# Fitting an antibody to an acidic carrier domain

A surface crowded with carboxylates is awkward to bind, because each one that gets buried gives up water and needs another partner. This site on a carrier domain-containing protein from Pseudomonadota mixed aspartates and glutamates with hydrophobic patches and a few positive charges. The binder was an antibody Fv. All structures and effects on binding described here came from computation, not experiment.

Target sequence: MAKITTSDALKMLSEILEEPLEKLTPEVLRDEVDGWDSLGALSLMAELDDRFGIILTAEESREMTRIDDVLQLLRRHDCLTD

Starting antibody: VH: QVQLQESGPGLVKPSETLSLTCTVSGFSMLIRRSHWVRQAPGKGLEWLGVIYRGGRTDYNTPFTSRLTISVDTSKNQFSLKLSSVTAADTAVYYCARSFLTTVQHWGQGTLVTVSS VL: EIVLTQSPDFQSVTPKEKVTITCRASQSVSYWLHWYQQKPDQSPKLLIKHTDESLSGIPSRFSGSGSGTDFTLTINSLEAEDAATYYCQQTYSDINTFGQGTKLEIK

The two are predicted to dock like this:
Amino acid sequence: MAKITTSDALKMLSEILEEPLEKLTPEVLRDEVDGWDSLGALSLMAELDDRFGIILTAEESREMTRIDDVLQLLRRHDCLTD
Amino acid sequence: QVQLQESGPGLVKPSETLSLTCTVSGFSMLIRRSHWVRQAPGKGLEWLGVIYRGGRTDYNTPFTSRLTISVDTSKNQFSLKLSSVTAADTAVYYCARSFLTTVQHWGQGTLVTVSS
Amino acid sequence: EIVLTQSPDFQSVTPKEKVTITCRASQSVSYWLHWYQQKPDQSPKLLIKHTDESLSGIPSRFSGSGSGTDFTLTINSLEAEDAATYYCQQTYSDINTFGQGTKLEIK
Repeated sequence: MAKITTSDALKMLSEILEEPLEKLTPEVLRDEVDGWDSLGALSLMAELDDRFGIILTAEESREMTRIDDVLQLLRRHDCLTD
Repeated sequence: QVQLQESGPGLVKPSETLSLTCTVSGFSMLIRRSHWVRQAPGKGLEWLGVIYRGGRTDYNTPFTSRLTISVDTSKNQFSLKLSSVTAADTAVYYCARSFLTTVQHWGQGTLVTVSS
Repeated sequence: EIVLTQSPDFQSVTPKEKVTITCRASQSVSYWLHWYQQKPDQSPKLLIKHTDESLSGIPSRFSGSGSGTDFTLTINSLEAEDAATYYCQQTYSDINTFGQGTKLEIK
């Protein structure tokens, strides 16, 4: 499945980062997400590659500071339908 | 390369607490999202609950008052306690672990019989 | 609670035939639907994740399709080793559920 909605992307992030979906909005900071630790970041990199073929480098991962950064990455790669 | 093994008593008396431990071994020693699933003899799979990396839990509705899932990261173990058991709790109990968003590793299962 | 209803409950099939198994959800689960195979006296094994995503080590004859409430597992050219019980699972809800299972037997 190459494209998903923003709602599905937030659900995906909830699953990867193991945070309740209701806590995740685009404005939420990385520091506010306990599950966006080292394992969460590696899991995100793995899922982006596995599902979308997106190679997120470690440098790019370290530069992300909020949930919206992931959504914008997906949008730049034309992975969001909305 | 990741192995899960259930352990605990195979026979439990009615009204007592069923207690099982899942030991995780292999290359990935990090605690990840971990599940318990059971299967009564001749029946389908029943999801019991999950414990997340941070210790938060979600339990299937019929079990919210009787089920406790916990983790011991120092031993690479997570556990199930199910209180006030009856014959209806007789089942094979599986521990399982997610990779990313799906369950990909299962233990071999252990039969627990609830009987006098 | 999201109920998953599989069809059929059991099916006796001939090798090399195409087999389809359906899973119907009581409400939309978007794409968060997965398929497992369980052979007698074995633990379940993940076959298909997220509706249609293949997994390494799973034969290509297994495929998934669908969305929302209606999902299908397809086995193209059944082999004798595919005799098993198949389960769908939804993870859209934090409370996961499985379908009741579909048993395939080989003639």

Numbering runs sequentially along each chain. Antibody residues are labelled heavy or light, and all others belong to the target.

Initially, heavy Arg33 and heavy Arg53 faced the target's Glu15, Glu18 and Asp37, while light Trp32 lay against Lys11, Met12 and Glu15. Each variant was built on and compared with the baseline, the best design up to that point.

## Heavy Ala31, light Gln53 and Pro95

Alanine in place of heavy Ile31, glutamine in place of light Glu53 and proline in place of light Ile95 improved predicted binding, making this the baseline. Light Glu53 had paired with Arg51 but sat near the negative Asp50. Glutamine hydrogen-bonded to Asp50 and rested against Arg51, plausibly relieving repulsion. The other positions made no steady target contact, though they may have contributed indirectly.

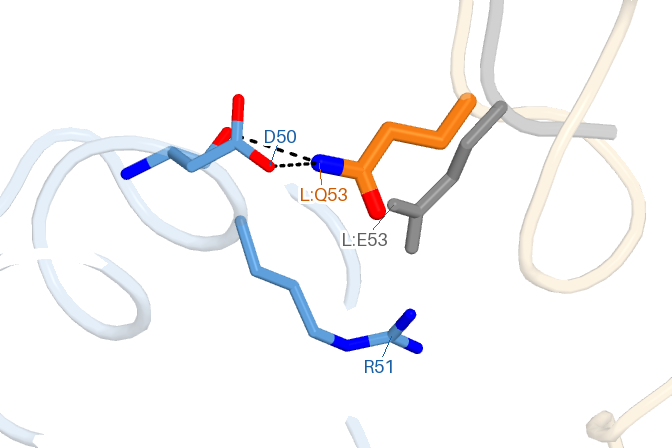
Glutamine (orange) in place of light Glu53 (gray), beside target Asp50 and Arg51 (blue). The close-ups each come from a single predicted structure, whose polar contacts are dashed; the discussion ignores those that don't recur across predictions.

## Heavy Thr33, Phe52 and Lys53

With threonine in place of heavy Arg33, phenylalanine in place of heavy Tyr52 and lysine in place of heavy Arg53, predicted binding was greatly reduced. The antibody could not be placed reliably. Threonine could not have reproduced the salt bridges to Glu15 and Glu18, a likely cost.

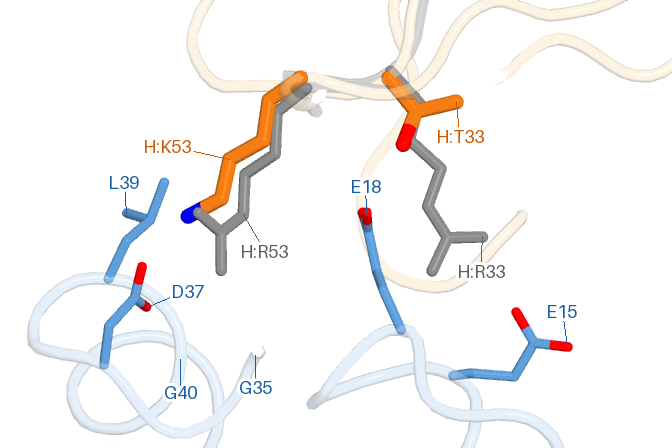
Heavy Lys53 and Thr33 overlaid on the baseline pose, near target Glu15, Glu18 and Asp37.

## Heavy Asp100, light Trp31 and Arg32

Aspartate in place of heavy Leu100, tryptophan in place of light Tyr31 and arginine in place of light Trp32 sharply reduced predicted binding. No dependable complex emerged. The leucine had touched Glu15, Ile16 and Glu47, probably a hostile setting for another carboxylate.

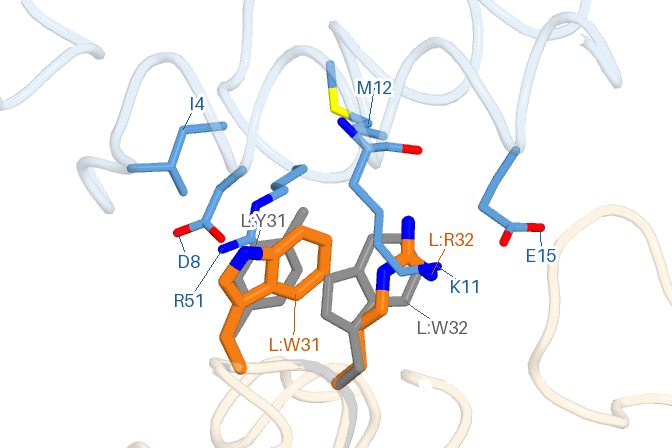
Light Arg32 and Trp31 overlaid on the baseline pose, near target Asp8, Lys11 and Met12.

## Heavy Trp52, light His30 and Thr50

This variant had tryptophan in place of heavy Tyr52, histidine in place of light Ser30 and threonine in place of light His50, and predicted binding was much reduced. Contacts with Glu18 and Asp8 survived, but the antibody shifted and heavy Leu30 left Leu42 and Ser43. The bulkier rings may have disturbed the fit.

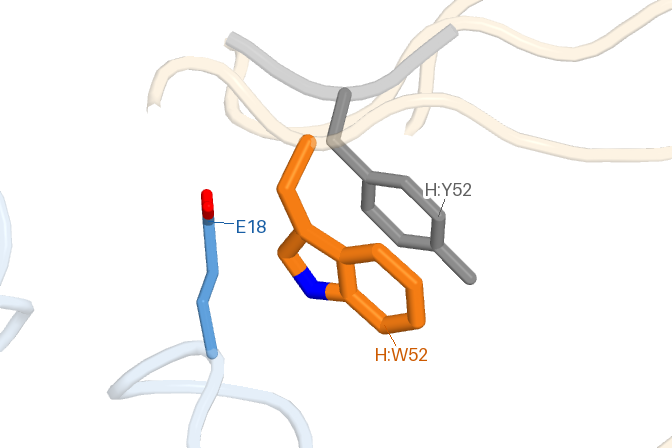
Tryptophan in place of heavy Tyr52, beside target Glu18.

## Heavy Tyr33, Tyr53 and Leu99

Tyrosines in place of heavy Arg33 and Arg53, with leucine in place of heavy Phe99, greatly reduced predicted binding. The new geometry was uncertain, but removing positive partners for Glu15, Glu18 and Asp37 offered a likely explanation.

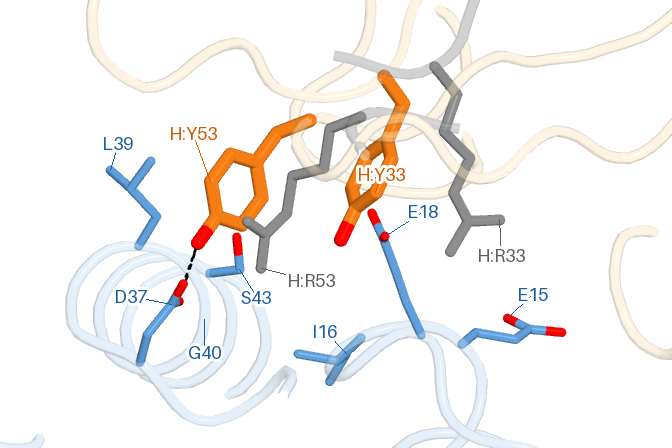
Heavy Tyr33 and Tyr53, with target Glu15, Glu18 and Asp37.

## Heavy Phe30 and Leu99, light Met32

Phenylalanine in place of heavy Leu30, leucine in place of heavy Phe99 and methionine in place of light Trp32 brought a large reduction in predicted binding, with no trustworthy pose. The original residues had covered helical surfaces around Ser43 and Met12. All three replacements were hydrophobic, suggesting that shape mattered too.

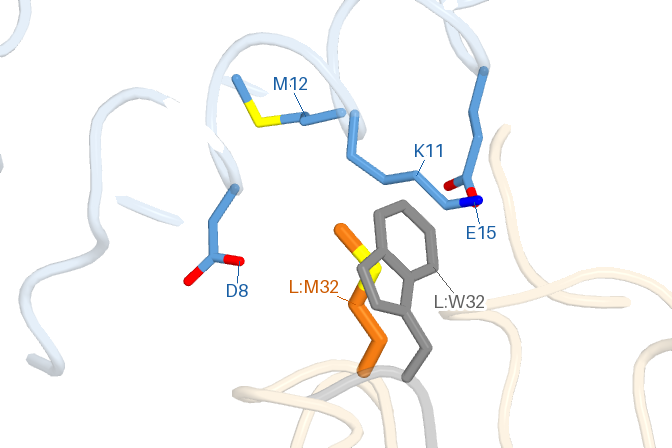
Methionine in place of light Trp32, near target Lys11, Met12 and Glu15.

## Heavy Tyr101, light Trp31 and Tyr32

Given tyrosine in place of heavy Thr101, tryptophan in place of light Tyr31 and tyrosine in place of light Trp32, predicted binding was strongly reduced. The complex remained unresolved. A ring may have crowded Glu15 where threonine had fitted, while light Tyr32 offered less surface than tryptophan.

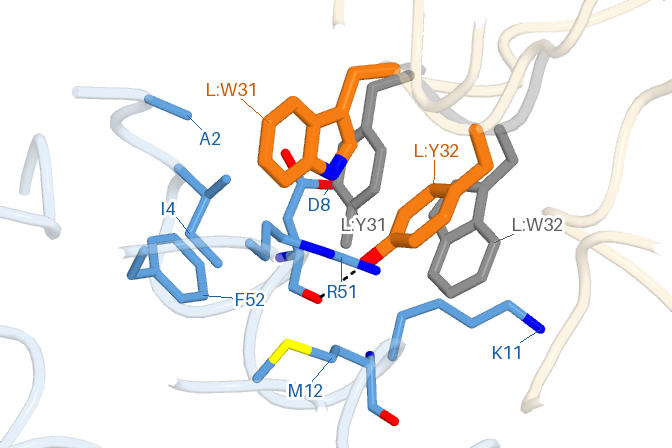
Light Trp31 and Tyr32, with target Asp8, Lys11, Met12 and Arg51.

## Heavy Gly30 and Tyr99, light Arg31

Glycine in place of heavy Leu30, tyrosine in place of heavy Phe99 and arginine in place of light Tyr31 reduced predicted binding. Glycine gave up Leu42 and Ser43, the new tyrosine met Glu47 instead of Ser43, and arginine only grazed Lys3 and Ile4. Lost packing probably contributed, as may the broken salt bridge between heavy Arg33 and Glu15.

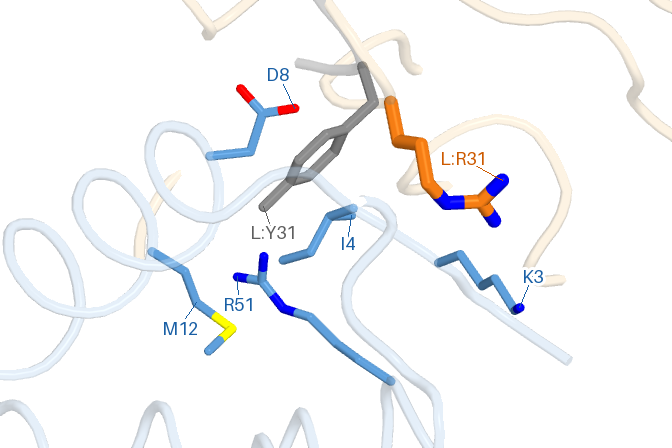
Arginine in place of light Tyr31, near target Lys3, Ile4 and Arg51.

## Heavy Tyr33, Met52 and His100

Tyrosine in place of heavy Arg33, methionine in place of heavy Tyr52 and histidine in place of heavy Leu100 left predicted binding greatly reduced. The original side chains had surrounded Glu15, Ile16 and Glu18. Without a credible pose, lost charge pairing and packing were only suspected causes.

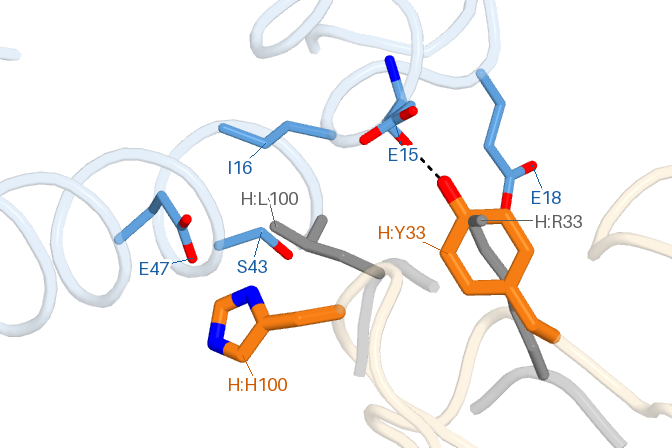
Heavy His100 and Tyr33, with target Glu15, Ile16, Glu18 and Glu47.

## Heavy Ala52 and His53, light Leu30

With alanine in place of heavy Tyr52, histidine in place of heavy Arg53 and leucine in place of light Ser30, predicted binding was sharply reduced and the placement became uncertain. Mostly neutral histidine was presumably a poor partner for Asp37, and leucine lacked the hydroxyl that had bonded to Asp8.

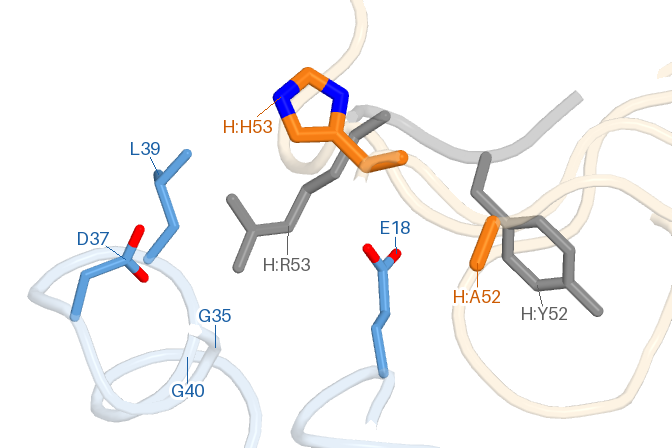
Heavy His53 and Ala52, near target Glu18, Asp37 and Leu39.

## Heavy Val29, Lys33 and Ser99

Valine in place of heavy Met29, lysine in place of heavy Arg33 and serine in place of heavy Phe99 left predicted binding essentially unchanged, so the baseline stayed. Lysine kept the Glu15 salt bridge, while valine and serine made no steady contact. The antibody shifted, and new hydrogen bonds from heavy Arg53 and Arg56 to Glu18 may have offset lost packing around Leu42 and Ser43.

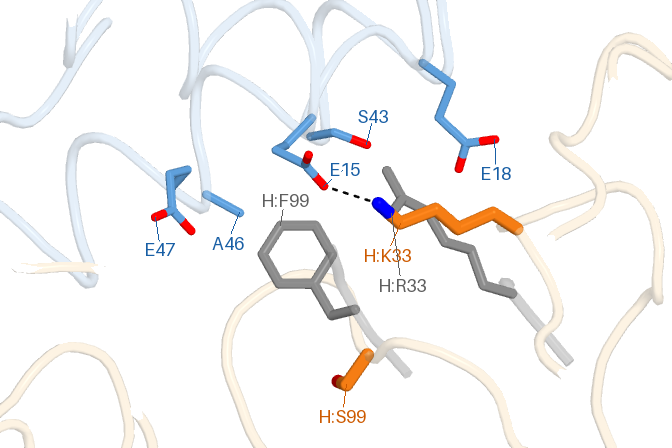
Heavy Lys33 and Ser99, with target Glu15, Glu18 and Ser43.

## Heavy His30 and Ile103, light Glu53

Histidine in place of heavy Leu30, isoleucine in place of heavy Val103 and glutamate in place of light Gln53 reduced predicted binding. Histidine lost the packing against Leu42 and Ser43, and heavy position 103 still made no steady contact. Glutamate regained its Arg51 salt bridge, but also its probable repulsion with Asp50.

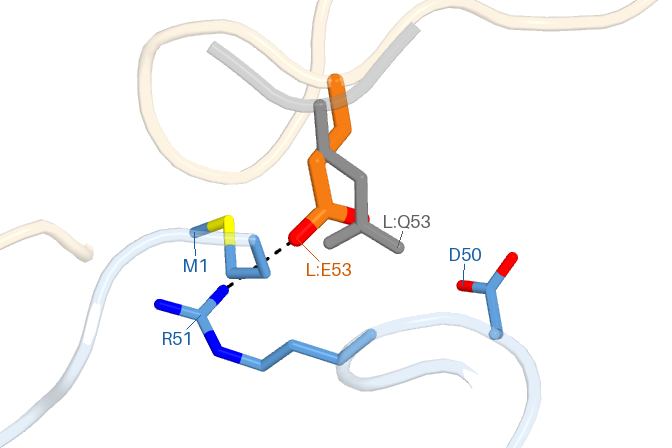
Glutamate in place of light Gln53, beside target Asp50 and Arg51.

## Heavy Val29 and Ser99, light Ile31

Combining valine in place of heavy Met29, serine in place of heavy Phe99 and isoleucine in place of light Tyr31 greatly reduced predicted binding. No reliable arrangement was found. Both heavy replacements had been tolerated alongside heavy Lys33, so their effect may have depended on the accompanying changes.

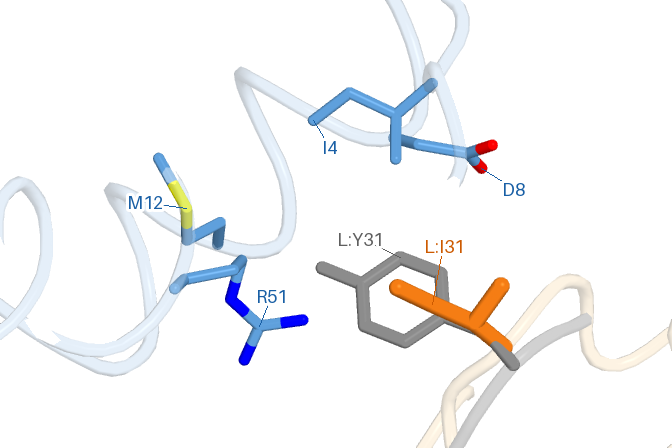
Isoleucine in place of light Tyr31, near target Ile4, Asp8 and Arg51.

## Heavy Met30 and Tyr53, light Glu32

This variant carried methionine in place of heavy Leu30, tyrosine in place of heavy Arg53 and glutamate in place of light Trp32. Predicted binding was much reduced, and the pose was doubtful. Asp37 lost a positive partner, and glutamate probably suited the tryptophan's spot beside Met12 and Glu15 poorly.

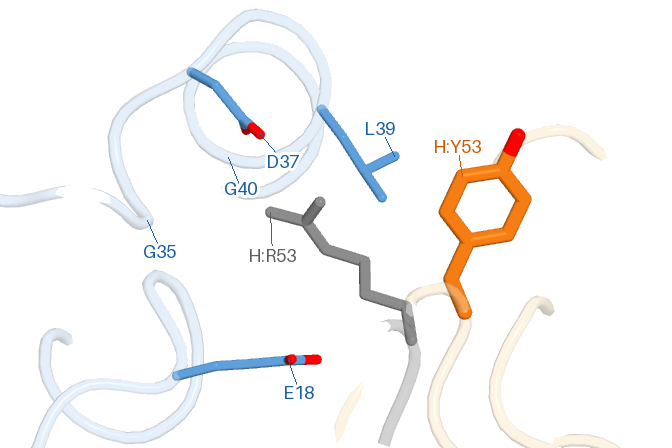
Tyrosine in place of heavy Arg53, near target Asp37 and Leu39.

## Light Ile31, Ser52 and Gln92

Isoleucine in place of light Tyr31, serine in place of light Asp52 and glutamine in place of light Tyr92 reduced predicted binding. Isoleucine kept Asp8 but lost Ile4 and Arg51. Glutamine retained the backbone hydrogen bond to Lys11 without the ring's packing, and light position 52 stayed out of steady contact. Thinner packing was a plausible cause.

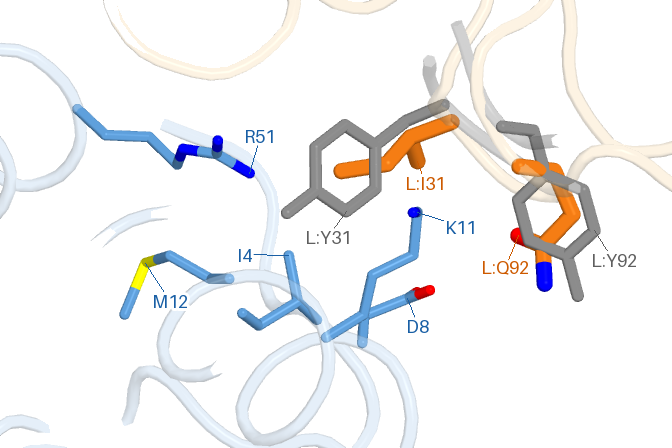
Light Ile31 and Gln92, with target Ile4, Asp8 and Lys11.

## Heavy Ala52 and Ser53, light Asp53

With alanine in place of heavy Tyr52, serine in place of heavy Arg53 and aspartate in place of light Gln53, predicted binding was strongly reduced. Alanine scarcely reached Glu18, and serine hydrogen-bonded to Glu18 but surrendered Gly35, Asp37 and Leu39. Aspartate put negative charge beside Asp50. A new salt bridge from heavy Arg32 to Glu18 apparently could not compensate.

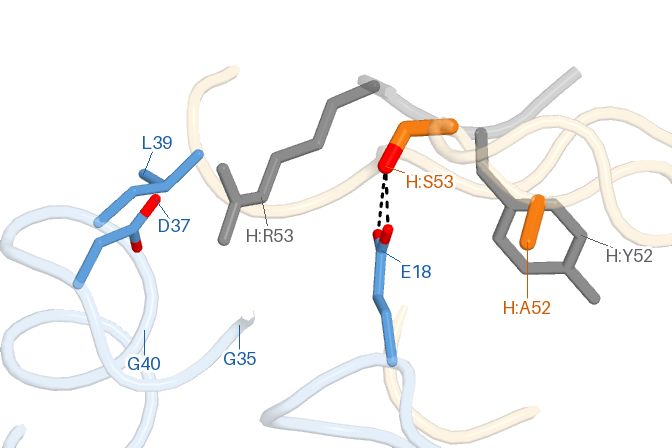
Heavy Ser53 and Ala52, near target Glu18, Asp37 and Leu39.

## Heavy Tyr30 and Thr99, light Trp92

Tyrosine in place of heavy Leu30, threonine in place of heavy Phe99 and tryptophan in place of light Tyr92 gave reduced predicted binding. Tryptophan preserved the Lys11 contacts, but tyrosine only brushed Leu42 and Ser43, and threonine made no steady contact. Light Gln53 also lost its hydrogen bonds to Asp50, another possible cost.

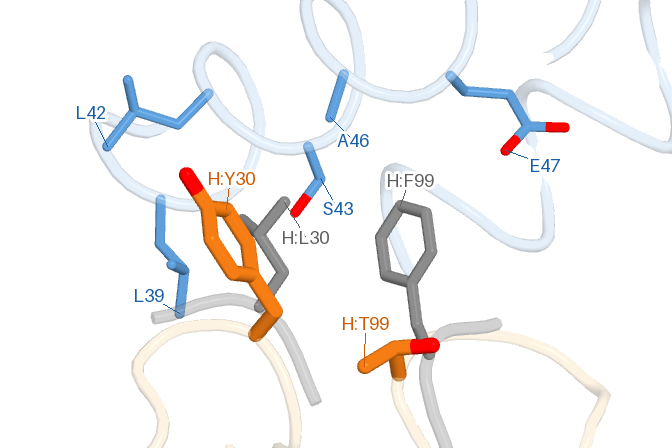
Heavy Tyr30 and Thr99, with target Leu42, Ser43 and Ala46.

## Heavy Lys33 and Lys54, light Ile31

Lysines in place of heavy Arg33 and Gly54, with isoleucine in place of light Tyr31, improved predicted binding and became the baseline. Where glycine had hardly met the target, heavy Lys54 lay against Asp34 and formed a salt bridge with Asp37. Heavy Lys33 held Glu15, and heavy Arg32 gained hydrogen bonds to Ser43 and the Ile16 backbone. Isoleucine made only glancing contacts. The added charge was a plausible source of the gain, though it was never tested alone.

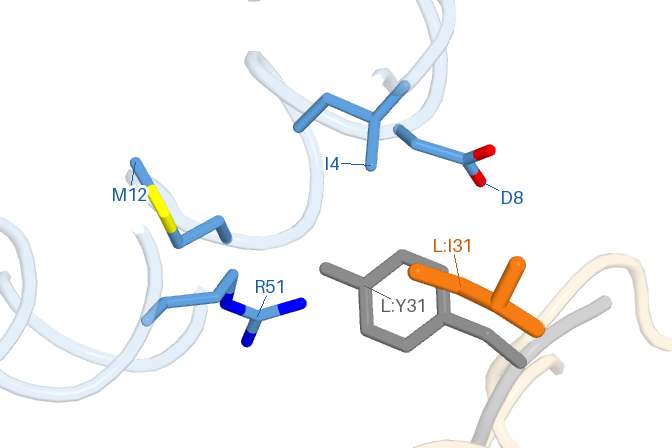
Isoleucine in place of light Tyr31, with target Ile4, Asp8, Met12 and Arg51.

## The resulting antibody

That variant was the best overall, with a confidently modelled interface and predicted binding greatly improved over the start. It carried heavy Ala31, Lys33 and Lys54, and light Ile31, Gln53 and Pro95.

Final antibody: VH: QVQLQESGPGLVKPSETLSLTCTVSGFSMLARKSHWVRQAPGKGLEWLGVIYRKGRTDYNTPFTSRLTISVDTSKNQFSLKLSSVTAADTAVYYCARSFLTTVQHWGQGTLVTVSS VL: EIVLTQSPDFQSVTPKEKVTITCRASQSVSIWLHWYQQKPDQSPKLLIKHTDQSLSGIPSRFSGSGSGTDFTLTINSLEAEDAATYYCQQTYSDPNTFGQGTKLEIK

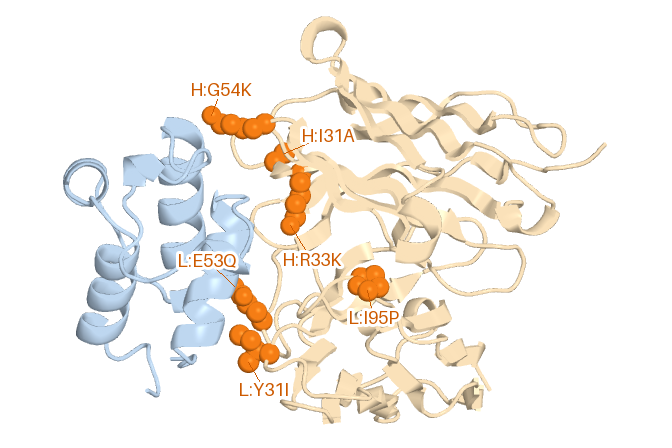
The final complex, with the target pale blue, the antibody pale orange and the replaced side chains as orange spheres.

## What this target wanted

The predictions favored positive side chains facing the target's Glu15, Glu18 and Asp37: lysine or arginine at heavy 33, arginine at heavy 32 and 53, and lysine at heavy 54. Beside the target's oppositely charged Asp50 and Arg51, they favored a neutral hydrogen-bonding glutamine at light 53.

They also favored well-fitted packing, with heavy Leu30 against Leu42 and Ser43, heavy Leu100 against Ile16, heavy Tyr52 against Glu18, and light Trp32 across Lys11, Met12 and Glu15. The rings at light 31 and heavy 99 were dispensable in some combinations.

Because replacements always came in groups, each preference remained an inference. Still, the predictions argued against removing the positive charge at heavy 33, replacing heavy Arg53, reshaping heavy Leu30 or light Trp32, and putting carboxylates at heavy 100, light 32 or light 53, next to the target's own.